# Nanobody design against a copper chaperone from Xanthocytophaga

Target sequence: MEIFKFKTDIYSIESRAGITPLLNEDAKIAHWHINSDDQTLTVSGNELDPEHVKKLVAQAGFQAKLIEVFGASGSSL

Starting nanobody, the binder, numbered sequentially along its chain: QVQLQESGGGLVQAGGSLRLSCAASGSISSFELIGWYRQAPGKQRELVAVIEGEETAYADSVKGRFTISRDNAKNTVYLQMDSLRPEDTAVYYCNAGNWDSNFPEYWGQGTQVTVSS

A model of the two together, with the target as the first chain:
């Protein structure tokens, strides 16, 4: 299971409130964490595609750029 | 376990006012993020207003008309809705959550607000 870390423009109370229900409802996301101090979103899940996460963040009106991948050598097919 | 129960919805004429309440069965001070969301038929659920501590934020469509507040002694969050418009018609949901999936998120069951023209 990969862990993806994104740099985001999620930093305000409004932006955090806009995205968190979408993260909780997503079937592919098992875990997530928002760090407002450094404006990052960390997500993991089964067969999670980082483009899926970018799309979800875009639905909330924000942007995400993948900056780190942990726990595996890359995306699974 | 925390349960959230909304109240105060109903039918109101355009230009009217309603006050929604979200009562929690536990302390709301343990949640970092408490907000109101709404969903109209055939539309995606959208953020209306949110409160964290004393900081508040509003969707652009409700700024100047809606006010979120909380009373920690009563474990209740309010949404004062003034100058209501037909486009405010929706089911309104209270949400209590945090910045991390390891902490629980709670939703109320929703309360219907209908604004007639």
């Amino acid at each position: 299971m990969e862990i993806f870390k994104f740099k985001t423009d999620i930093y305000s109370i409004e932006s955090r409130a806009g995205i968190t229900p979408l993260l909780n409802e997503d079937a592919k996301i098992a875990h997530w964490h928002i760090n407002s101090d450094d404006q990052t979103l960390t997500v993991s899940g089964n067969e999670l595609d980082p483009e899926h996460v970018k799309k979800l963040v875009a639905q909330a009106g924000f942007q995400a750029k993948l900056i780190e991948v942990f726990g595996a050598s890359g995306s699974s097919l | 376990q925390v349960q959230l129960q909304e109240s105060g919805g109903g039918l109101v004429q355009a230009g009217g006012s309603l006050r929604l309440s979200c009562a929690a069965s536990g302390s709301i001070s343990s949640f970092e993020l408490i907000g109101w969301y709404r969903q109209a038929p055939g539309k995606q659920r959208e953020l209306v207003a949110v409160i964290e501590g004393e900081e508040t934020a509003y969707a652009d469509s409700v700024k100047g008309r809606f006010t979120i507040s909380r009373d920690n002694a009563k474990n209740t969050v309010y949404l004062q809705m003034d100058s209501l418009r037909p486009e405010d018609t929706a089911v309104y949901y209270c949400n209590a959550g945090n910045w991390d999936s390891n902490f629980p998120e709670y939703w109320g069951q929703g309360t219907q607000v209908t604004v007639s023209s």

Every structure and every effect on binding described here comes from computation, not from an experiment.

## CDR3 and the target's strand

Q: How does Ser101→Met in the binder's CDR3 change binding to the target?

A: It is predicted to erode binding. Ser101 lies against the target's His31 and Trp32, holding the Trp32 backbone through both its own backbone and its hydroxyl. Methionine is longer and lacks that hydroxyl, so it may fit poorly this close to a strand. The design cannot be placed reliably on the target.

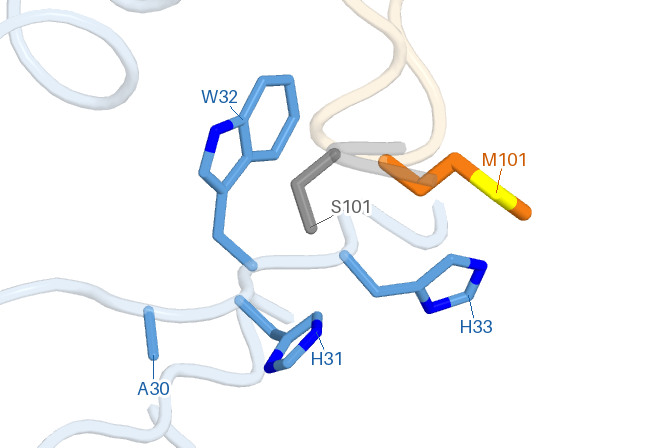
Ser101→Met beside the target's His31, Trp32 and His33, with the old side chain in gray, the new one in orange and target residues in blue. Dashes in these pictures mark polar contacts in a single prediction; some don't hold up in repeat predictions, and the text doesn't count them.

Q: What's the verdict on Ser101→Gly in the binder?

A: Unfavourable, with weaker predicted binding and again no dependable model of the complex. Glycine removes the hydroxyl that bonds to the target's Trp32 and makes the loop more flexible. Since a larger and a smaller residue both fall short, serine's particular chemistry seems to matter. The starting design remains the best so far.

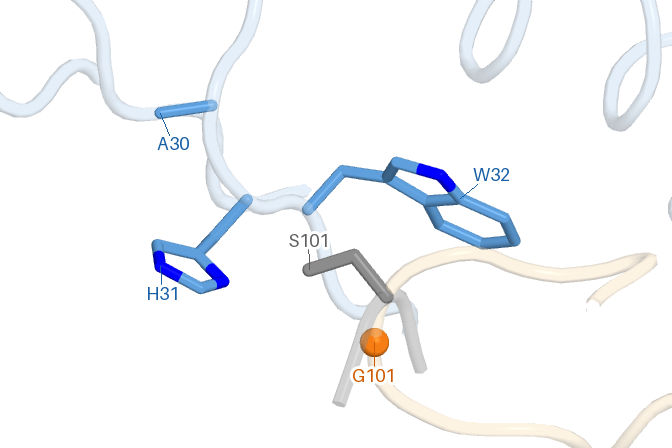
Ser101→Gly near the target's Ala30, His31 and Trp32.

## CDR2, CDR3 and the helical face

Q: Does Ala57→Gly + Tyr58→Arg + Asn102→Tyr + Glu105→Leu affect how the binder binds?

A: It seems to: predicted binding improves greatly. In CDR3, Leu105 still rests on the target's Asn24 but gives up glutamate's hydrogen bond, while Tyr102 makes no lasting contact. In CDR2, Gly57 loses alanine's packing on the target's Glu14, and position 58 only grazes that residue either way.

The new contacts arise elsewhere. The binder's Leu47, Val50 and Trp99 reach the target's Gly18, Glu14 and Ala17 respectively, although its Glu52 eases off the target's Ile13. The binder may be seating better on the helix, but no single change can claim the credit. All four are carried forward.

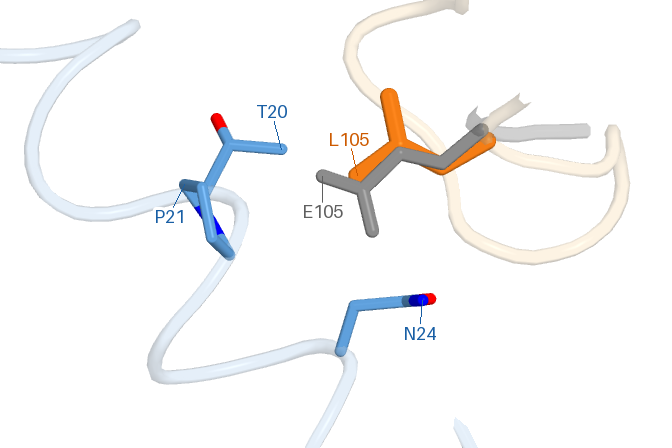
Glu105→Leu beside the target's Thr20, Pro21 and Asn24.

Q: How does Val50→Met + Thr56→Met + Trp99→Asp + Leu105→Thr in the binder change binding?

A: It sharply erodes predicted binding, leaving no trustworthy pose. The binder's Val50 covers the target's Ile13, Glu14 and Ala17, and its Trp99 lies against the target's Arg16, Ala17 and Ile34. Swapping that broad ring for a small charged group is a plausible cause. However, Val50 and the more peripheral positions 56 and 105 change too, so the blame cannot be assigned.

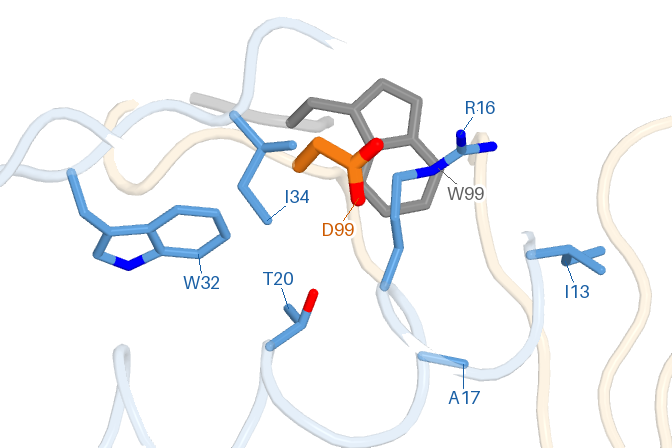
Trp99→Asp among the target's Ile13, Arg16, Ala17, Thr20, Trp32 and Ile34.

Q: What's the verdict on Val50→Gly + Glu52→Asp in the binder's CDR2?

A: Very unfavourable, with much weaker predicted binding and no reliable placement. Glu52 only brushes the target's Ile13 and Arg16, so it has little contact to lose. The likelier problem is glycine, which cannot replace valine's packing over the target's Ile13, Glu14 and Ala17.

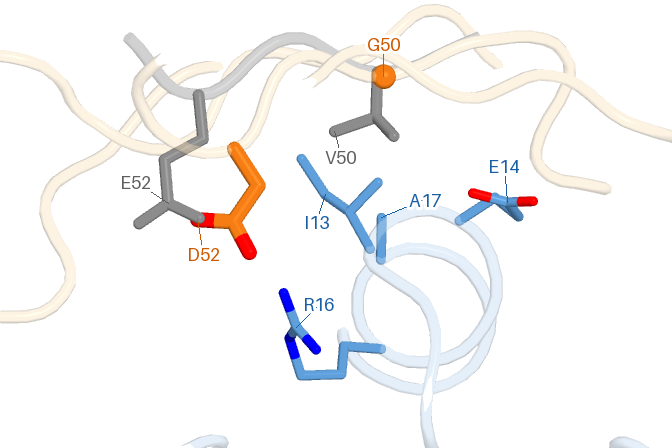
Val50→Gly + Glu52→Asp, laid onto the earlier design's pose, near the target's Ile13, Glu14, Arg16 and Ala17.

Q: Does Glu55→Asp + Arg58→Tyr affect how the binder binds?

A: It seems to: predicted binding improves. The shorter Asp55 only skims the target's Ile13, where glutamate lay against it. The restored Tyr58 has as little contact with the target's Glu14 as arginine did. These contacts do not explain the gain. Both changes enter the best design so far.

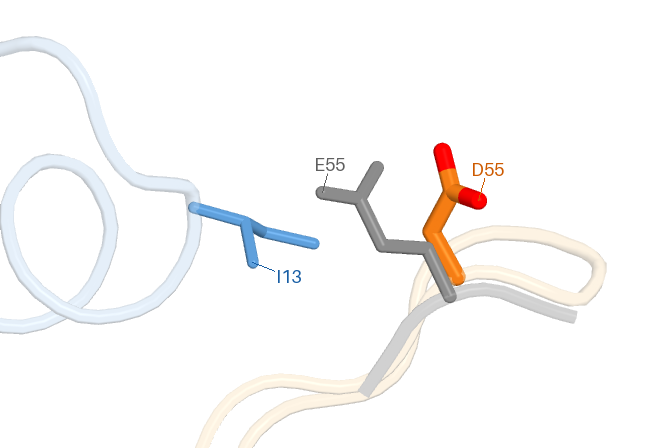
Glu55→Asp next to the target's Ile13.

Q: How does Tyr102→Asp + Leu105→Glu in the binder change binding?

A: It is expected to erode binding severely. Glu105 recovers its hydrogen bond to the target's Asn24, and Asp102, like tyrosine, hardly reaches the target's His31. The binder gains packing at Leu33 and Ser101, but its Val50 loses the target's Glu14 and its Trp99 loses the target's Ala17. Two more acidic groups in CDR3 may cost more than one hydrogen bond repays.

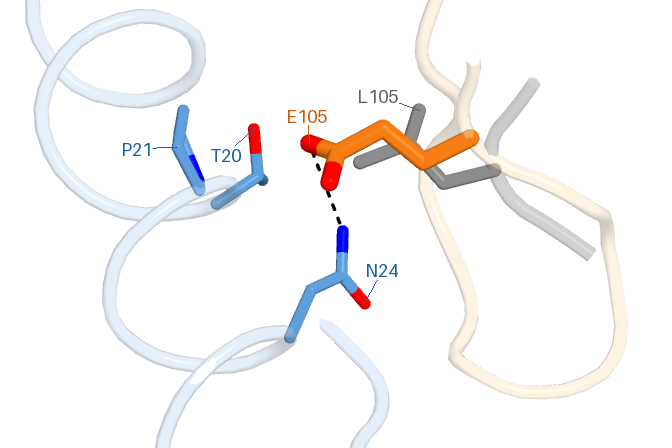
Leu105→Glu beside the target's Thr20, Pro21 and Asn24.

## The histidine strand and the CDR2 patch

Q: What's the verdict on Asp100→Gly in the binder's CDR3?

A: Strongly unfavourable: predicted binding is far weaker, and the model finds no convincing pose. Asp100 hydrogen-bonds to the target's His31 and His33 and rests against His33. A carboxylate is a good partner for histidine's ring NH groups, and glycine offers no substitute. As this is the only change, it shows how much the prediction depends on this aspartate.

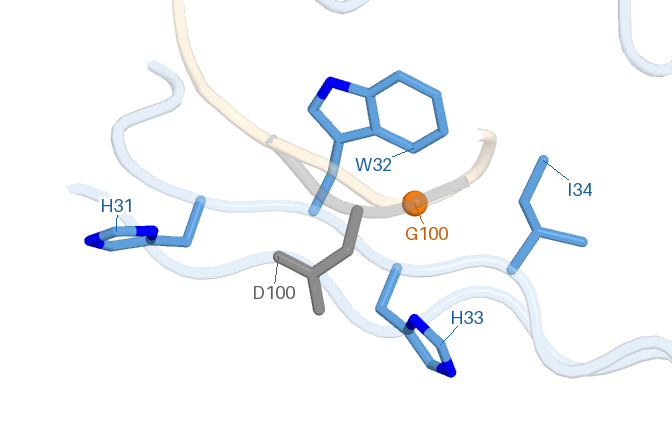
Asp100→Gly alongside the target's His31, Trp32, His33 and Ile34.

Q: Does Tyr58→Leu + Asp100→Ser affect how the binder binds?

A: It seems to: predicted binding weakens. Ser100 stays against the target's His33 but makes neither histidine hydrogen bond, and Leu58 remains at the fringe of the target's Glu14. The binder's Ser101 and Leu105 add packing on the target's His31 and Pro21 respectively, which apparently does not make up for the lost bonds.

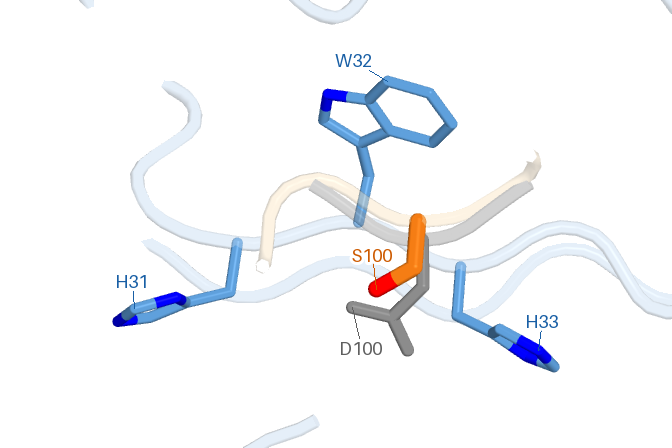
Asp100→Ser by the target's His31, Trp32 and His33.

Q: How does Val50→Phe + Glu52→Phe in the binder change binding?

A: It greatly erodes predicted binding, and no credible pose emerges. Valine already lies close against the target's Ile13, Glu14 and Ala17, while Glu52 just reaches Ile13. Two aromatic rings may be too bulky for this patch, though their separate effects are unknown.

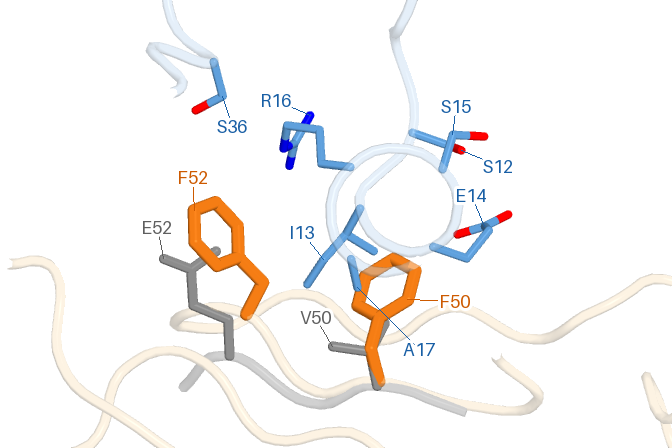
Val50→Phe + Glu52→Phe, laid onto the earlier design's pose, near the target's Ile13, Glu14, Arg16 and Ala17.

Q: What's the verdict on Ile51→Val + Thr56→Ile + Ser101→Ala + Tyr102→Leu in the binder?

A: Unfavourable, with a large predicted loss. Positions 51 and 56 stay marginal to the target's Ile13. Ala101 and Leu102 both lean on the target's His31, but serine's two hydrogen bonds to the target's Trp32 disappear. The binder's Trp99 also loses its backbone bond and packing with the target's Ile34, and its Val50 loses the target's Glu14. CDR3 seems to come unfastened from the strand, and extra hydrophobic contact does not compensate.

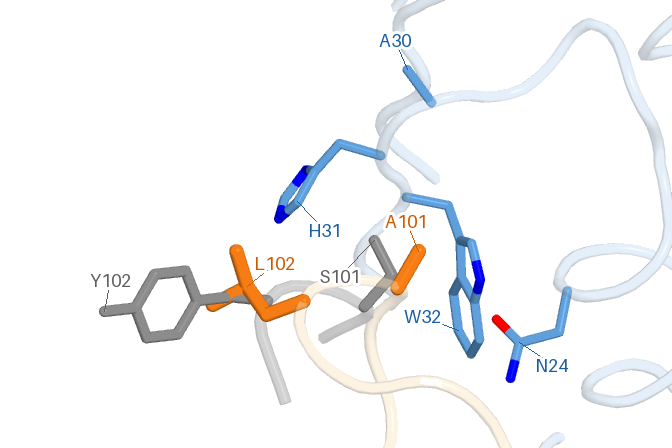
Ser101→Ala + Tyr102→Leu near the target's Asn24, Ala30, His31 and Trp32.

Q: Does Tyr58→Gly + Asp100→Glu affect how the binder binds?

A: It seems to: predicted binding weakens a great deal. Glu100 keeps the charge but holds no consistent contact with the target, while position 58 stays peripheral. The whole binder shifts, its Leu33 moving onto the target's Arg16 and Ala17 as its Trp99 leaves the target's Ile13 and Arg16. Aspartate's length may matter as well as its charge, although Gly58 could also unsettle CDR2.

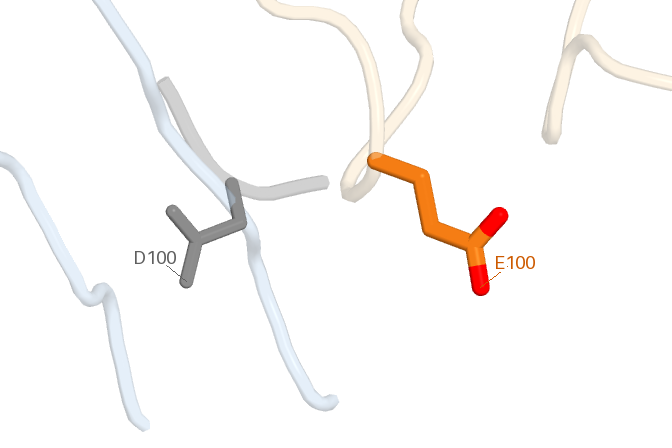
Asp100→Glu with the old binder laid onto the new pose, where no target residue is close enough to be drawn.

Q: How does Val50→Ile + Asp100→Tyr in the binder change binding?

A: It is predicted to erode binding heavily, and the complex cannot be modelled with confidence. Tyrosine removes the carboxylate that bridges the target's His31 and His33. Isoleucine adds just one carbon over the target's Ile13, Glu14 and Ala17. The change at 100 could account for the loss, so this design says little about Ile50.

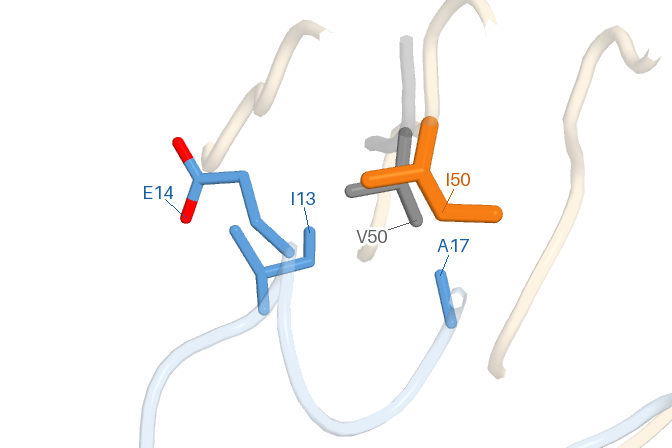
Val50→Ile facing the target's Ile13, Glu14 and Ala17.

## CDR1, CDR3 and the surface around the target's Thr20

Q: What's the verdict on Leu33→Ile + Leu105→Ser in the binder?

A: Favourable: predicted binding improves. In CDR1, Leu33 grazes the target's Thr20, whereas Ile33 has no persistent contact. Ser105 only brushes the target's Asn24, on which leucine rested. A small polar residue may suit that edge, but the contacts give no clear reason for the gain. Both changes are kept.

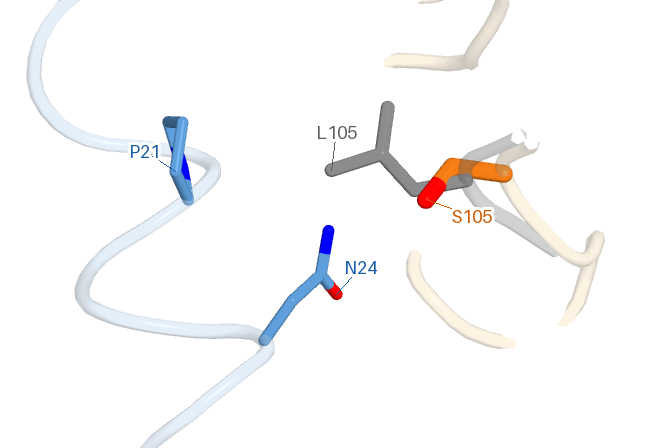
Leu105→Ser beside the target's Pro21 and Asn24.

Q: Does Gly57→Ala + Trp99→Phe affect how the binder binds?

A: It seems to: predicted binding weakens sharply. Trp99 spans the target's Ile13, Arg16, Ala17, Thr20 and Ile34. Phenylalanine keeps the backbone bond to Ile34 but covers only Arg16 and Thr20.

Ala57 adds packing on the target's Ile13 and Glu14, and the binder's Glu52 forms a salt bridge with the target's Arg16. Meanwhile, the binder's Val50 and Lys63 lose their packing and salt bridge, respectively, with the target's Glu14. The smaller ring is a likely cause, though Ala57 may also nudge CDR2 out of place.

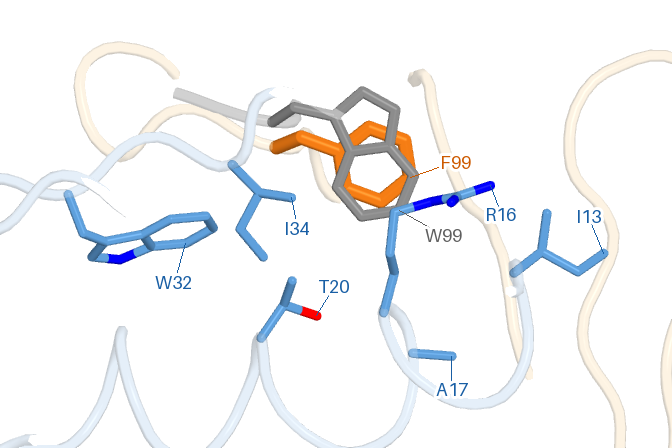
Trp99→Phe among the target's Ile13, Arg16, Ala17, Thr20, Trp32 and Ile34.

Q: How does Tyr58→His + Asp100→Tyr in the binder change binding?

A: It erodes predicted binding by a wide margin. His58 gains a hydrogen bond through its backbone to the target's Glu14, but Tyr100 merely lies against the target's His33, bonding to neither histidine. The binder's Val50 and Trp99 also lose packing on the target's Glu14 and Ile34 respectively. An aromatic ring appears to be a poor substitute for the carboxylate.

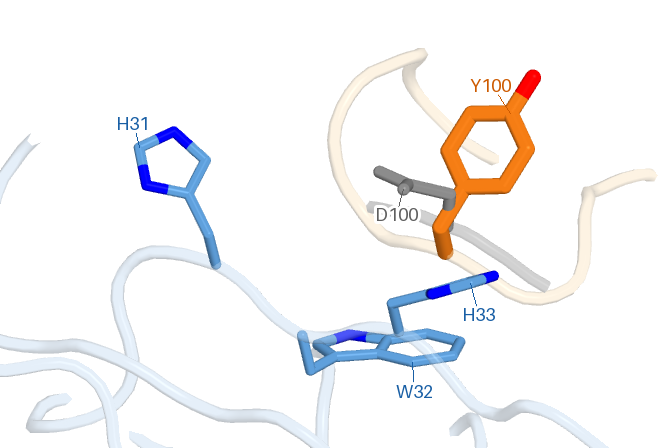
Asp100→Tyr by the target's His31, Trp32 and His33.

Q: What's the verdict on Ile33→Phe in the binder's CDR1?

A: Favourable, with stronger predicted binding. Phenylalanine packs against the target's Thr20, which isoleucine does not reliably reach, and the binder's Trp99 gains a hydrogen bond from its backbone to the target's His33. The longer side chain probably fills a gap beside the helix. This change stands alone, so the gain is its own, and it joins the best design so far.

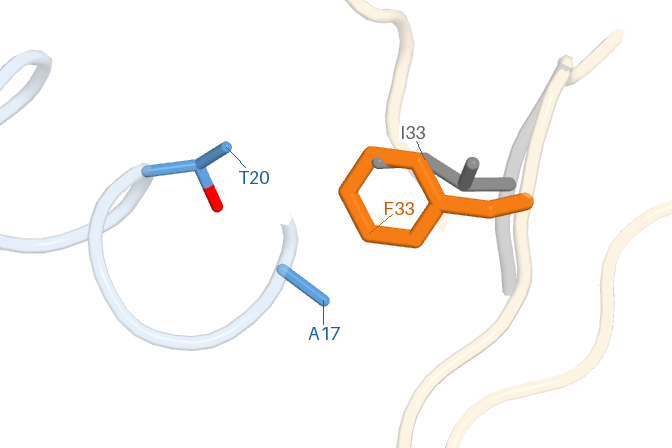
Ile33→Phe near the target's Ala17 and Thr20.

Q: Does Ser101→Gly + Ser105→Asp affect how the binder binds?

A: It seems to: predicted binding weakens. Gly101 keeps the backbone bond to the target's Trp32 but loses serine's hydroxyl bond and packing. The binder's Trp99 and Asp100 also stop packing on the target's Ile34 and His33 respectively. Asp105 gains a hydrogen bond to the target's Asn24, which apparently cannot offset the looser hold on the strand.

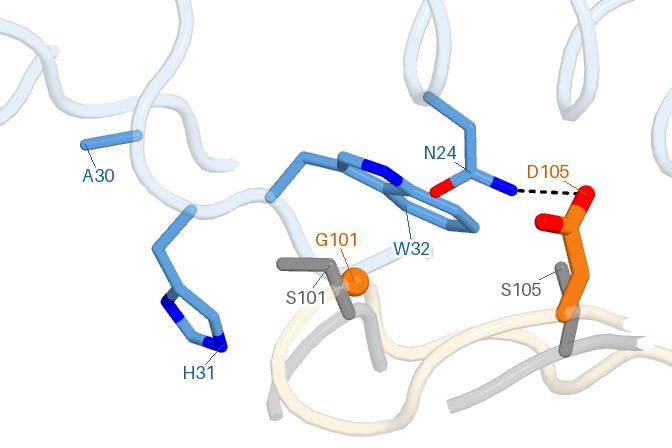
Ser101→Gly + Ser105→Asp near the target's Asn24, Ala30, His31 and Trp32.

## What this target wants from a binder

The best design overall is the one completed by Ile33→Phe. It differs from the start by Leu33→Phe + Glu55→Asp + Ala57→Gly + Asn102→Tyr + Glu105→Ser, and it is predicted to bind far better, with a confidently modelled interface.

Its sequence is: QVQLQESGGGLVQAGGSLRLSCAASGSISSFEFIGWYRQAPGKQRELVAVIEGEDTGYADSVKGRFTISRDNAKNTVYLQMDSLRPEDTAVYYCNAGNWDSYFPSYWGQGTQVTVSS

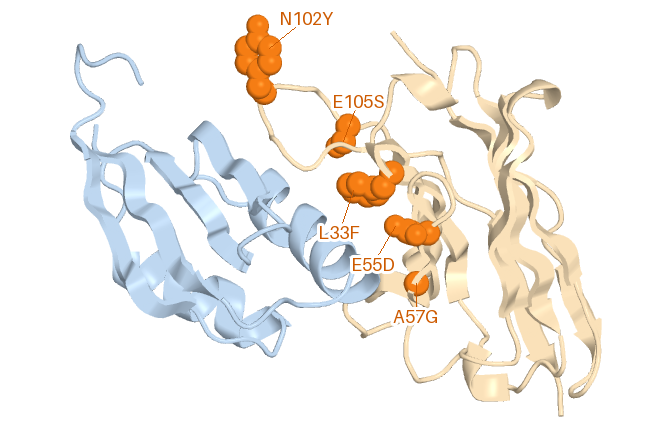
The whole final complex, with the target in pale blue, the binder in pale orange and the side chains that differ from the start as orange spheres.

The predictions favor keeping the binder's Trp99, Asp100 and Ser101 against the target's strand from His31 to Ile34. Position 99 wants a large ring that reaches both helix and strand, position 100 a short carboxylate for the two histidines, and position 101 a small hydroxyl for the Trp32 backbone. Every design that replaces one of them fares worse, although only positions 100 and 101 are tested alone.

On the helical face, the predictions favor an aromatic residue at binder position 33, against the target's Thr20. They also favor a compact hydrophobic valine at 50, over the target's Ile13, Glu14 and Ala17, though its replacements always come with other changes. The binder's framework supplies the rest and is never varied. Its Tyr37 bonds to the target's Ala17 backbone, Leu47 lies on the target's Glu14 and Ala17, Tyr37 and Trp107 flank the target's Pro21, and Arg45 pairs with the target's Glu25.

The predictions argue against trading these central contacts for new ones at the rim. Designs that put an acid at binder position 105 gain a hydrogen bond to the target's Asn24 yet fare worse, though neither isolates that change. Even the cautious swaps of tryptophan to phenylalanine at 99, aspartate to glutamate at 100 and serine to alanine at 101 appear only in designs with large predicted losses.